The target is a YhcH/YjgK/YiaL family protein from Synergistota.

Target sequence: MIYDTIDNFIKELPKFLPRAAELSAFLAAAREKSFDELEGADFSPLDLRFGEYDTKPAEEIPFEAHKRYWDLQIVVEGEELIGYAPLESLSPKTPYDEENDVAFYEGEGQELKLARGLAILLAPWEGHRPGTSAGKTPRHVRKIVVKLPWRP

Starting minibinder: LSKEQMKNLLRQSIRFLEEYPDPEFGFGVRGMIAIQVVRISQAEGPDPEIEEVRQTVEDNPDDVDIVIEQAKKLLALI

Predicted complex (target, then binder):
Amino acid sequence: MIYDTIDNFIKELPKFLPRAAELSAFLAAAREKSFDELEGADFSPLDLRFGEYDTKPAEEIPFEAHKRYWDLQIVVEGEELIGYAPLESLSPKTPYDEENDVAFYEGEGQELKLARGLAILLAPWEGHRPGTSAGKTPRHVRKIVVKLPWRP
Amino acid sequence: LSKEQMKNLLRQSIRFLEEYPDPEFGFGVRGMIAIQVVRISQAEGPDPEIEEVRQTVEDNPDDVDIVIEQAKKLLALI
Repeated sequence: MIYDTIDNFIKELPKFLPRAAELSAFLAAAREKSFDELEGADFSPLDLRFGEYDTKPAEEIPFEAHKRYWDLQIVVEGEELIGYAPLESLSPKTPYDEENDVAFYEGEGQELKLARGLAILLAPWEGHRPGTSAGKTPRHVRKIVVKLPWRP
Repeated sequence: LSKEQMKNLLRQSIRFLEEYPDPEFGFGVRGMIAIQVVRISQAEGPDPEIEEVRQTVEDNPDDVDIVIEQAKKLLALI
């Protein structure tokens, strides 16, 4: 897991990850542009998942992990907590869903803030619990998840 | 993240690479390890041995064996 500013991701990340040139261009744009401008732009061949939701209490959201893709998660508007745990510290809840590239887990982890200017990179088999808030008040969040191939 | 948390994340990434013999998987985990090495090296400040580790990883970004060797070297230095 890498948790850092978008500025530090731009300096370090693209040269070590698949699609380095395209990822660099997207990260530079995500620093300066709105969510709607980013959704309207063409960043092919990057697999970008645009999401908009209200946060929930952590007890309502399970941990999850993937097998096929890295997650680079970037909150553009609003803020959320994302829980992190090593998968070996979590208990399986569901079998692996090959169609959706996901399995769900139960347990506890470290809470990390995602807001504008911050990013988290999650490897396959790293447990994470996105979309939560510390209190009972929902927070509106606009987020982009970059799905990066595990293989070059 | 604290220094100890970053070291533990790096150890975990090395363990995943050693436990999974698939070369394509190892290439993916190499990217995570390389970034972790660069970040830890920068957080330690100016040290010639740590800077050599950082520079070696940056000069050899696609060499899984070099990245692992330098990651283990870094953990021994700090």

All the structures and effects described here come from computational predictions assessed at the binding interface, not from measurements.

## Histidine at position 42

What does Q42->H do to the starting binder? The variant ranks about the same. Q42, on the binder's second helix, hydrogen bonds to the target's E12, whereas histidine only grazes it. That bond seems to contribute little, and the starting sequence remains the working design.

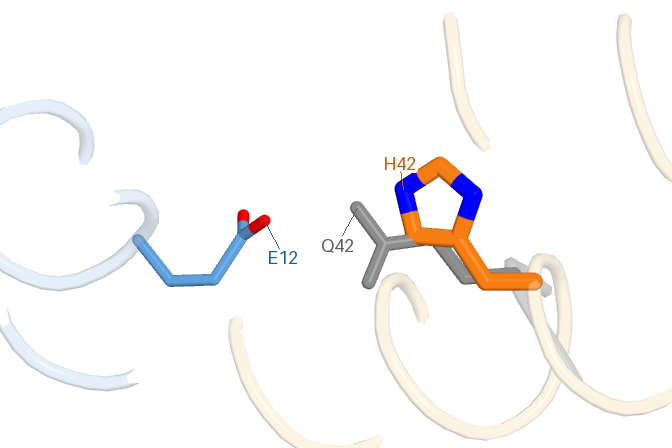
Q42->H beside the target's E12, with the old side chain in gray, the new one in orange and target residues in blue. Only one of the repeated predictions is pictured each time, with dashes for its possible hydrogen bonds; the text goes by what most predictions agree on, which may be fewer bonds.

## Positions 12, 28 and 34

How does Q12->R/G28->L/A34->I fare? The modelled interaction gets stronger, and this becomes the working design.

On the binder's first helix, R12 trades glutamine's hydrogen bond to the target's Y84 for a salt bridge with E88. On the second, glycine had hardly reached the target, while L28 lies against its L17, P18 and W70, a nonpolar patch well suited to leucine. I34 touches the target's F16, as alanine did. Filling the space at 28 is a plausible source of the gain, but the mutations arrive together and none can claim it alone.

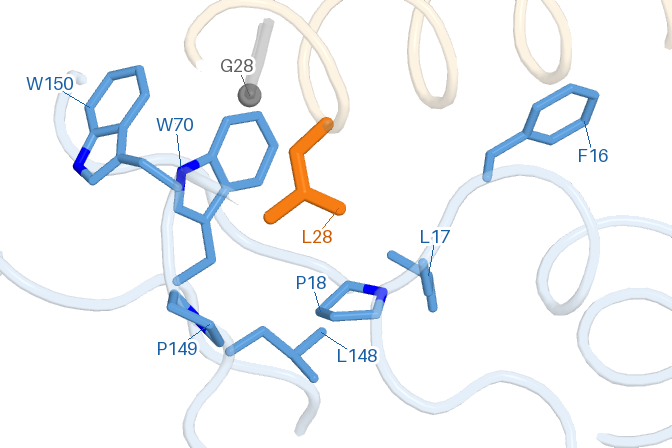
G28->L among target residues including L17, P18 and W70.

## Histidine at position 5

Does Q5->H help on the first helix? No, it is predicted to impair binding and is dropped. Histidine keeps glutamine's hydrogen bond to the target's Q110 and also rests against that residue, so the local contacts don't explain the result. Losses elsewhere, including binder L1 against target M1 and binder I35 against target L13, may matter more.

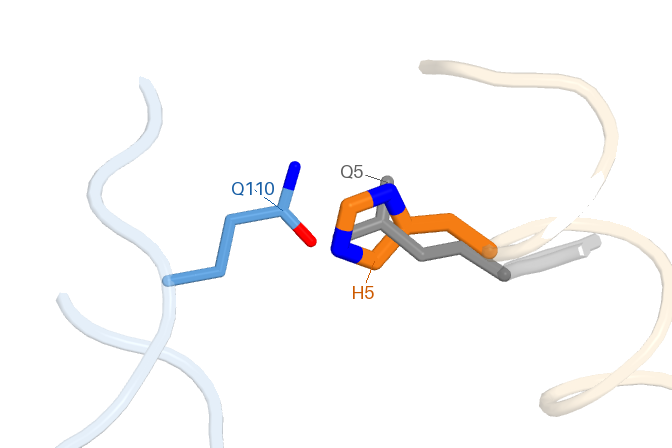
Q5->H next to the target's Q110.

## Positions 28, 29 and 39

What happens with L28->I/V29->K/R39->E, all on the second helix? The variant ranks far worse and is discarded. The prediction cannot place it on the target with confidence, so its contacts are unknown.

The old contacts suggest reasons. V29 sits against the target's W70 and W125, where lysine could bury a charge. R39 pairs with the target's D4, which would tend to repel glutamate. Isoleucine, branched close to the backbone, might also fit the L28 site poorly. Any of these could contribute.

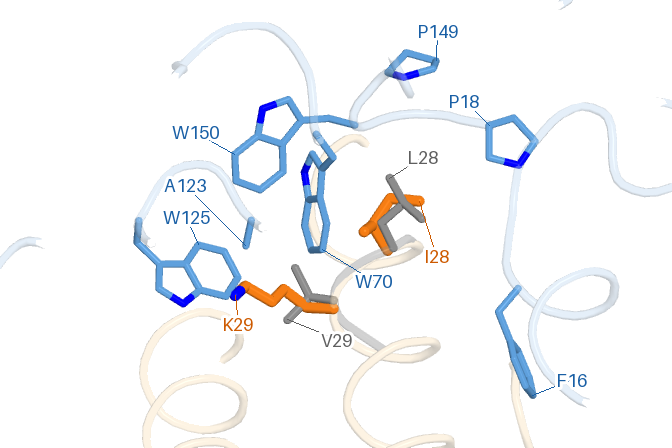
L28->I/V29->K laid onto the earlier design's pose, near the target's P18, W70, W125 and W150.

## Positions 15, 36 and 38

Where does R15->N/Q36->L/V38->R lead? To a much weaker modelled interaction, so the working design stands.

N15 gives up arginine's light contact with the target's E88, and L36 meets the target's I2 just as glutamine did. R38 forms a salt bridge with the target's E12, which valine only brushed, but also brings positive charge close to the target's K15. Meanwhile binder L9, M32 and I35 lose contact with target Y84, W125 and L13, respectively. Repulsion and looser packing may together outweigh the new salt bridge.

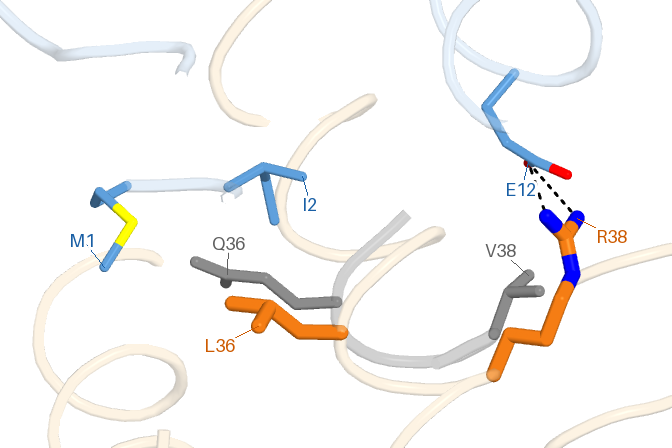
Q36->L/V38->R with the target's M1, I2 and E12.

## Positions 5 and 51

What about Q5->F/E51->D? This pair is predicted to improve binding, and both mutations are carried forward.

F5 replaces the hydrogen bond to the target's Q110 with broader packing across M1, Y84 and Q110. A large hydrophobic ring suits methionine and tyrosine neighbours, which histidine did not engage. Binder Q36 also gains a hydrogen bond to the backbone of target M1. Position 51, on the third helix, has no lasting target contact either way, making F5 the likelier cause, though it is not tested alone.

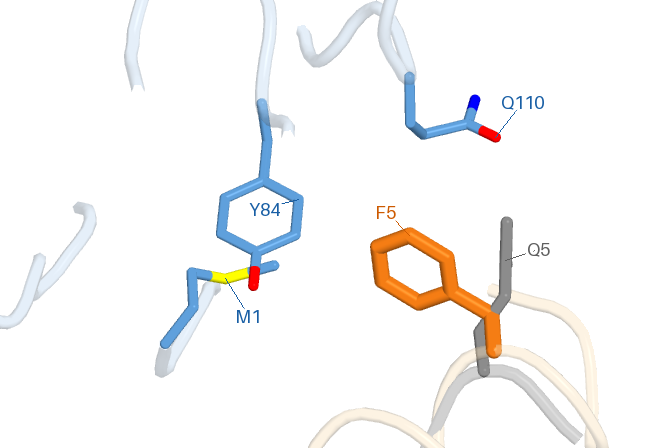
Q5->F against the target's M1, Y84 and Q110.

## Positions 12, 25 and 32

Can the binder accommodate R12->K/F25->W/M32->I? The variant ranks far worse and is set aside.

K12 preserves the salt bridge to the target's E88, although binder R15 loses its own. W25, in the loop after the first helix, spreads over the target's P149 through P152, further than phenylalanine did. I32 keeps the target's I2 and W70 and picks up L121, but lets go of M1 and W125. Methionine's long, flexible chain may fit this hydrophobic site better than a short, branched one, though the blame cannot be pinned on one mutation.

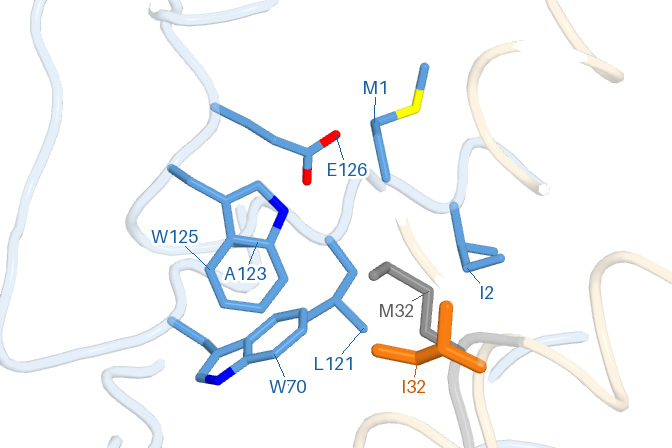
M32->I among the target's M1, I2, W70, L121 and W125.

## Lysine at position 16

What comes of F16->K on the binder's first helix? The modelled interaction strengthens, and K16 joins the working design.

Phenylalanine lay against the target's W125 and W150, while lysine keeps only W125, its hydrocarbon stem being a reasonable partner for an indole ring. The neighbourhood rearranges too: binder Y20 now reaches the target's W150 and P152, and binder F25 shifts from W150 to P152. Removing a bulky ring may let this loop settle more favorably.

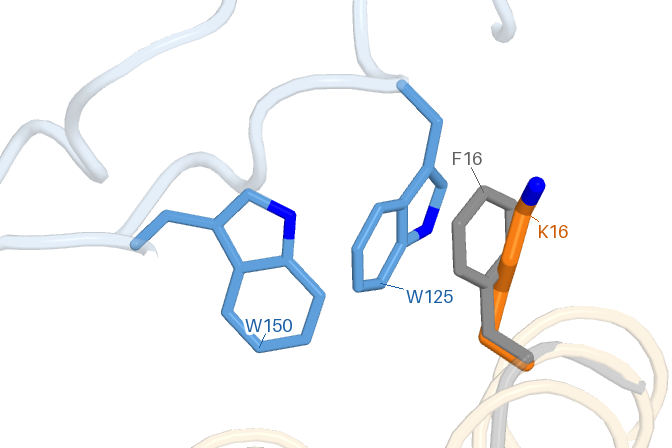
The binder's F16->K near the target's W125 and W150.

## Alanine at position 34

Does reverting with I34->A change anything? The ranking is essentially unchanged, and I34 stays. Both side chains touch the target's F16, so in this setting the extra bulk appears to add little.

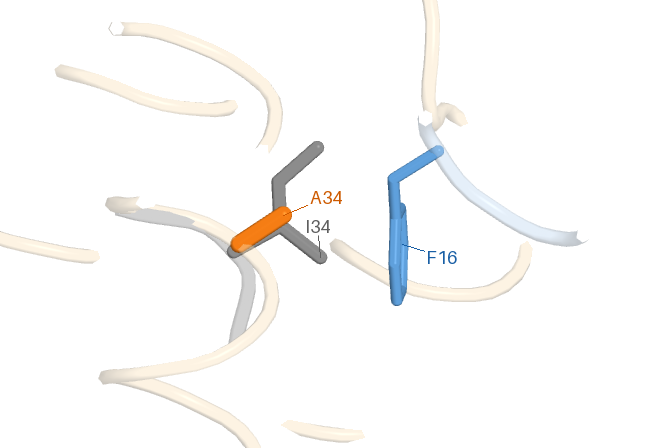
I34->A beside the target's F16.

## Leucine at position 27

How does the second helix respond to F27->L? The mutation is predicted to improve binding and enters the working design.

Phenylalanine spanned the target's F16, L17 and P18, whereas leucine touches only F16. At the binder's N-terminus, L1 gains contact with the target's Q110. A smaller hydrophobic side chain may seat more easily here, though the contacts alone give no clear explanation.

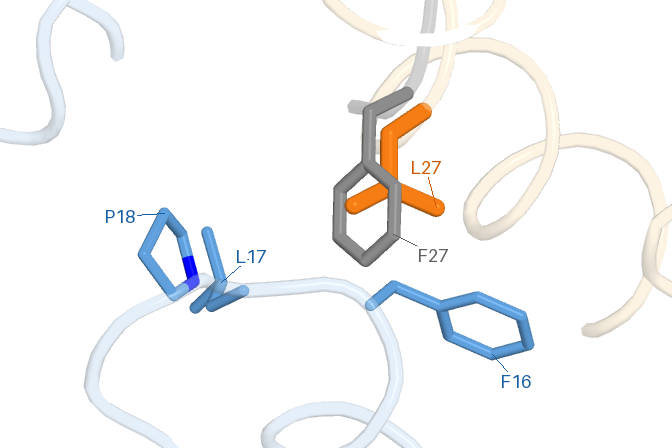
F27->L with the target's F16, L17 and P18.

## Position 34 alongside L27

What does I34->A do now that L27 is in place? It ranks worse, so isoleucine is retained. A34 still touches the target's F16, but binder L27 slips off that ring toward P18. With a smaller residue at 27, the bulk at 34 may matter more for holding the helix against F16. The same mutation can have different effects in different backgrounds.

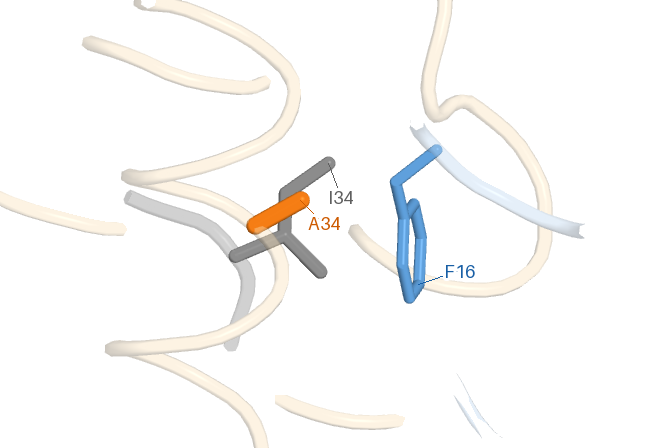
I34->A and the target's F16, in the design carrying L27.

## Alanine at position 31

Is there room for G31->A on the second helix? Apparently so: predicted binding is about the same, and the working design keeps glycine. The added methyl turns a glancing contact with the target's F16 into real packing, and binder P61 reaches the ring too, but neither yields a clear benefit.

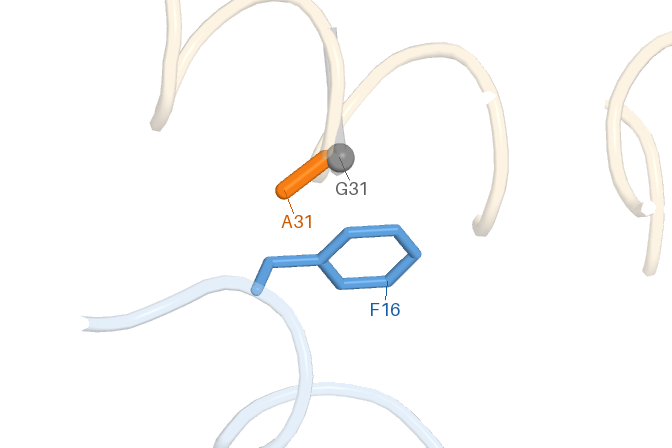
G31->A next to the target's F16.

## Positions 6, 34 and 62

What is the effect of M6->E/I34->A/D62->G? The modelled interaction becomes far weaker, and the variant is rejected.

A34 still meets the target's F16, and neither 6 nor 62 holds a target contact before or after. I34->A already carries a cost in this background, but the contacts don't account for so large a drop. Glycine might loosen the loop before the binder's fourth helix, a possibility this combination cannot isolate.

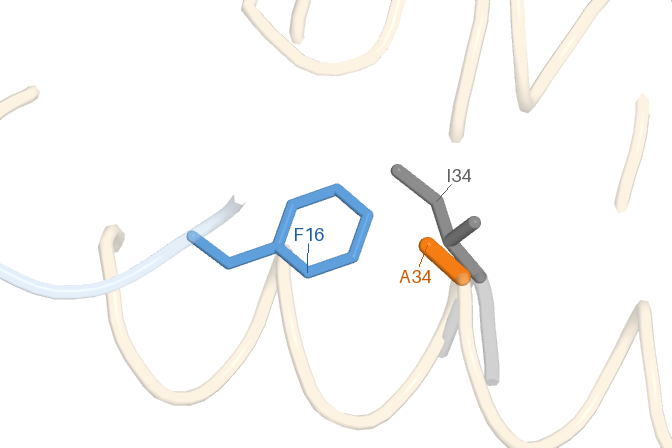
I34->A from the M6->E/I34->A/D62->G variant, beside the target's F16.

## Positions 27 and 65

How does L27->Y/D65->S compare? It is predicted to impair binding and is not kept. Tyrosine leaves the target's F16 for L17 and P18, while position 65, on the fourth helix, stays out of contact. This fits a preference for leucine over an aromatic ring at 27, although an indirect effect of S65 remains possible.

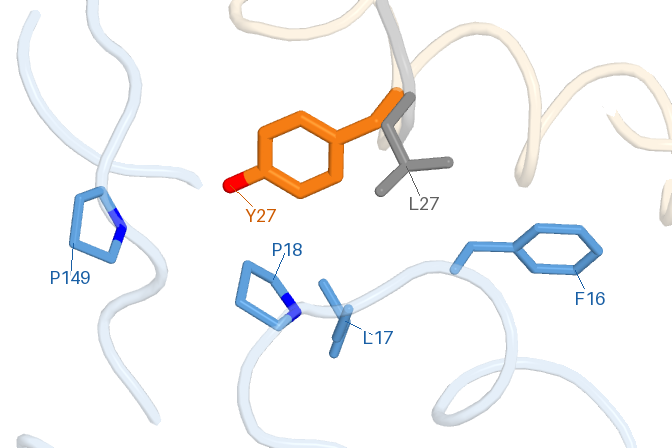
L27->Y near the target's F16, L17, P18 and P149.

## Positions 27, 34 and 76

And L27->Y/I34->A/A76->S? This variant ranks below the working design, which stays as it is.

Y27 again abandons the target's F16, here resting on P18 and hydrogen bonding to the backbone of P149. A34 keeps touching target F16, and position 76 on the fourth helix has no stable contact. The new hydrogen bond evidently does not offset the combined costs, which may include the smaller side chain at 34.

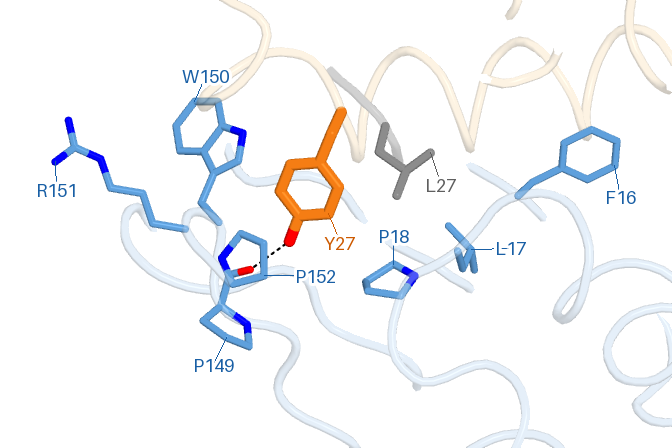
L27->Y with the target's F16, P18 and P149 through P152.

## Positions 6, 31 and 42

What does M6->E/G31->A/Q42->K bring? The modelled interaction holds roughly steady, and none of the mutations is adopted.

E6 stays clear of the target, and A31 again packs against target F16. Q42 has no lasting contact by now, while K42 sits near the target's like-charged K11. Small effects may cancel. Since E6 is tolerated here, it seems unlikely to be the sole cause of the large drop with M6->E/I34->A/D62->G.

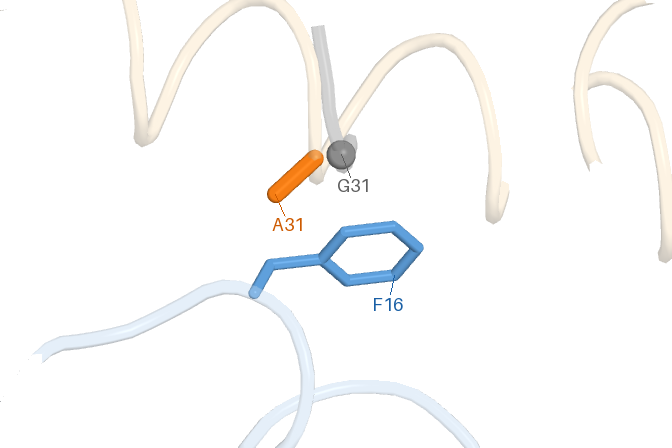
G31->A from the M6->E/G31->A/Q42->K variant, beside the target's F16.

## The overall best design

The best design carries Q5->F/Q12->R/F16->K/F27->L/G28->L/A34->I/E51->D. It ranks far better than the start, and its interface is predicted with confidence.

Its sequence: LSKEFMKNLLRRSIRKLEEYPDPEFGLLVRGMIIIQVVRISQAEGPDPEIDEVRQTVEDNPDDVDIVIEQAKKLLALI

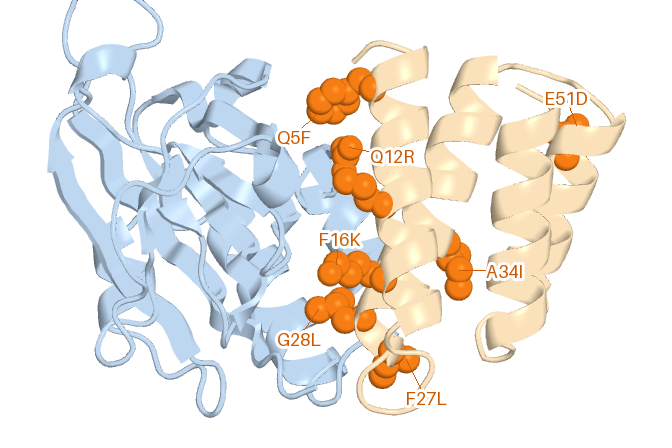
The final complex, with the target in pale blue, the binder in pale orange and side chains that differ from the start as orange spheres.

## What this target wants

The predictions favor a largely hydrophobic second helix. Binder L28, V29 and M32 surround the target's W70, M32 and I35 cover its I2, and L27, I34 and I35 meet its F16. Leucine is preferred to an aromatic ring at 27, and alongside it, isoleucine to alanine at 34. Position 31 accepts glycine or alanine.

On the first helix, the favored design sets F5 and L9 against the target's M1 and Y84, and lysine instead of phenylalanine at 16 beside W125. This goes with binder Y20 and F25 covering the target's W150 to P152 tail. Polar contacts complete the interface: binder R12 with target Y84, R15 with E88, Q36 with the M1 backbone and R39 with D4.

The predictions argue against histidine at 5. With less certainty, because these changes came in combinations, they also discourage lysine at 29, isoleucine at 32, arginine at 38, glutamate at 39 and glycine at 62. An added hydrogen bond or salt bridge does not reliably improve predicted binding, while the fit of the hydrophobic side chains appears to matter more.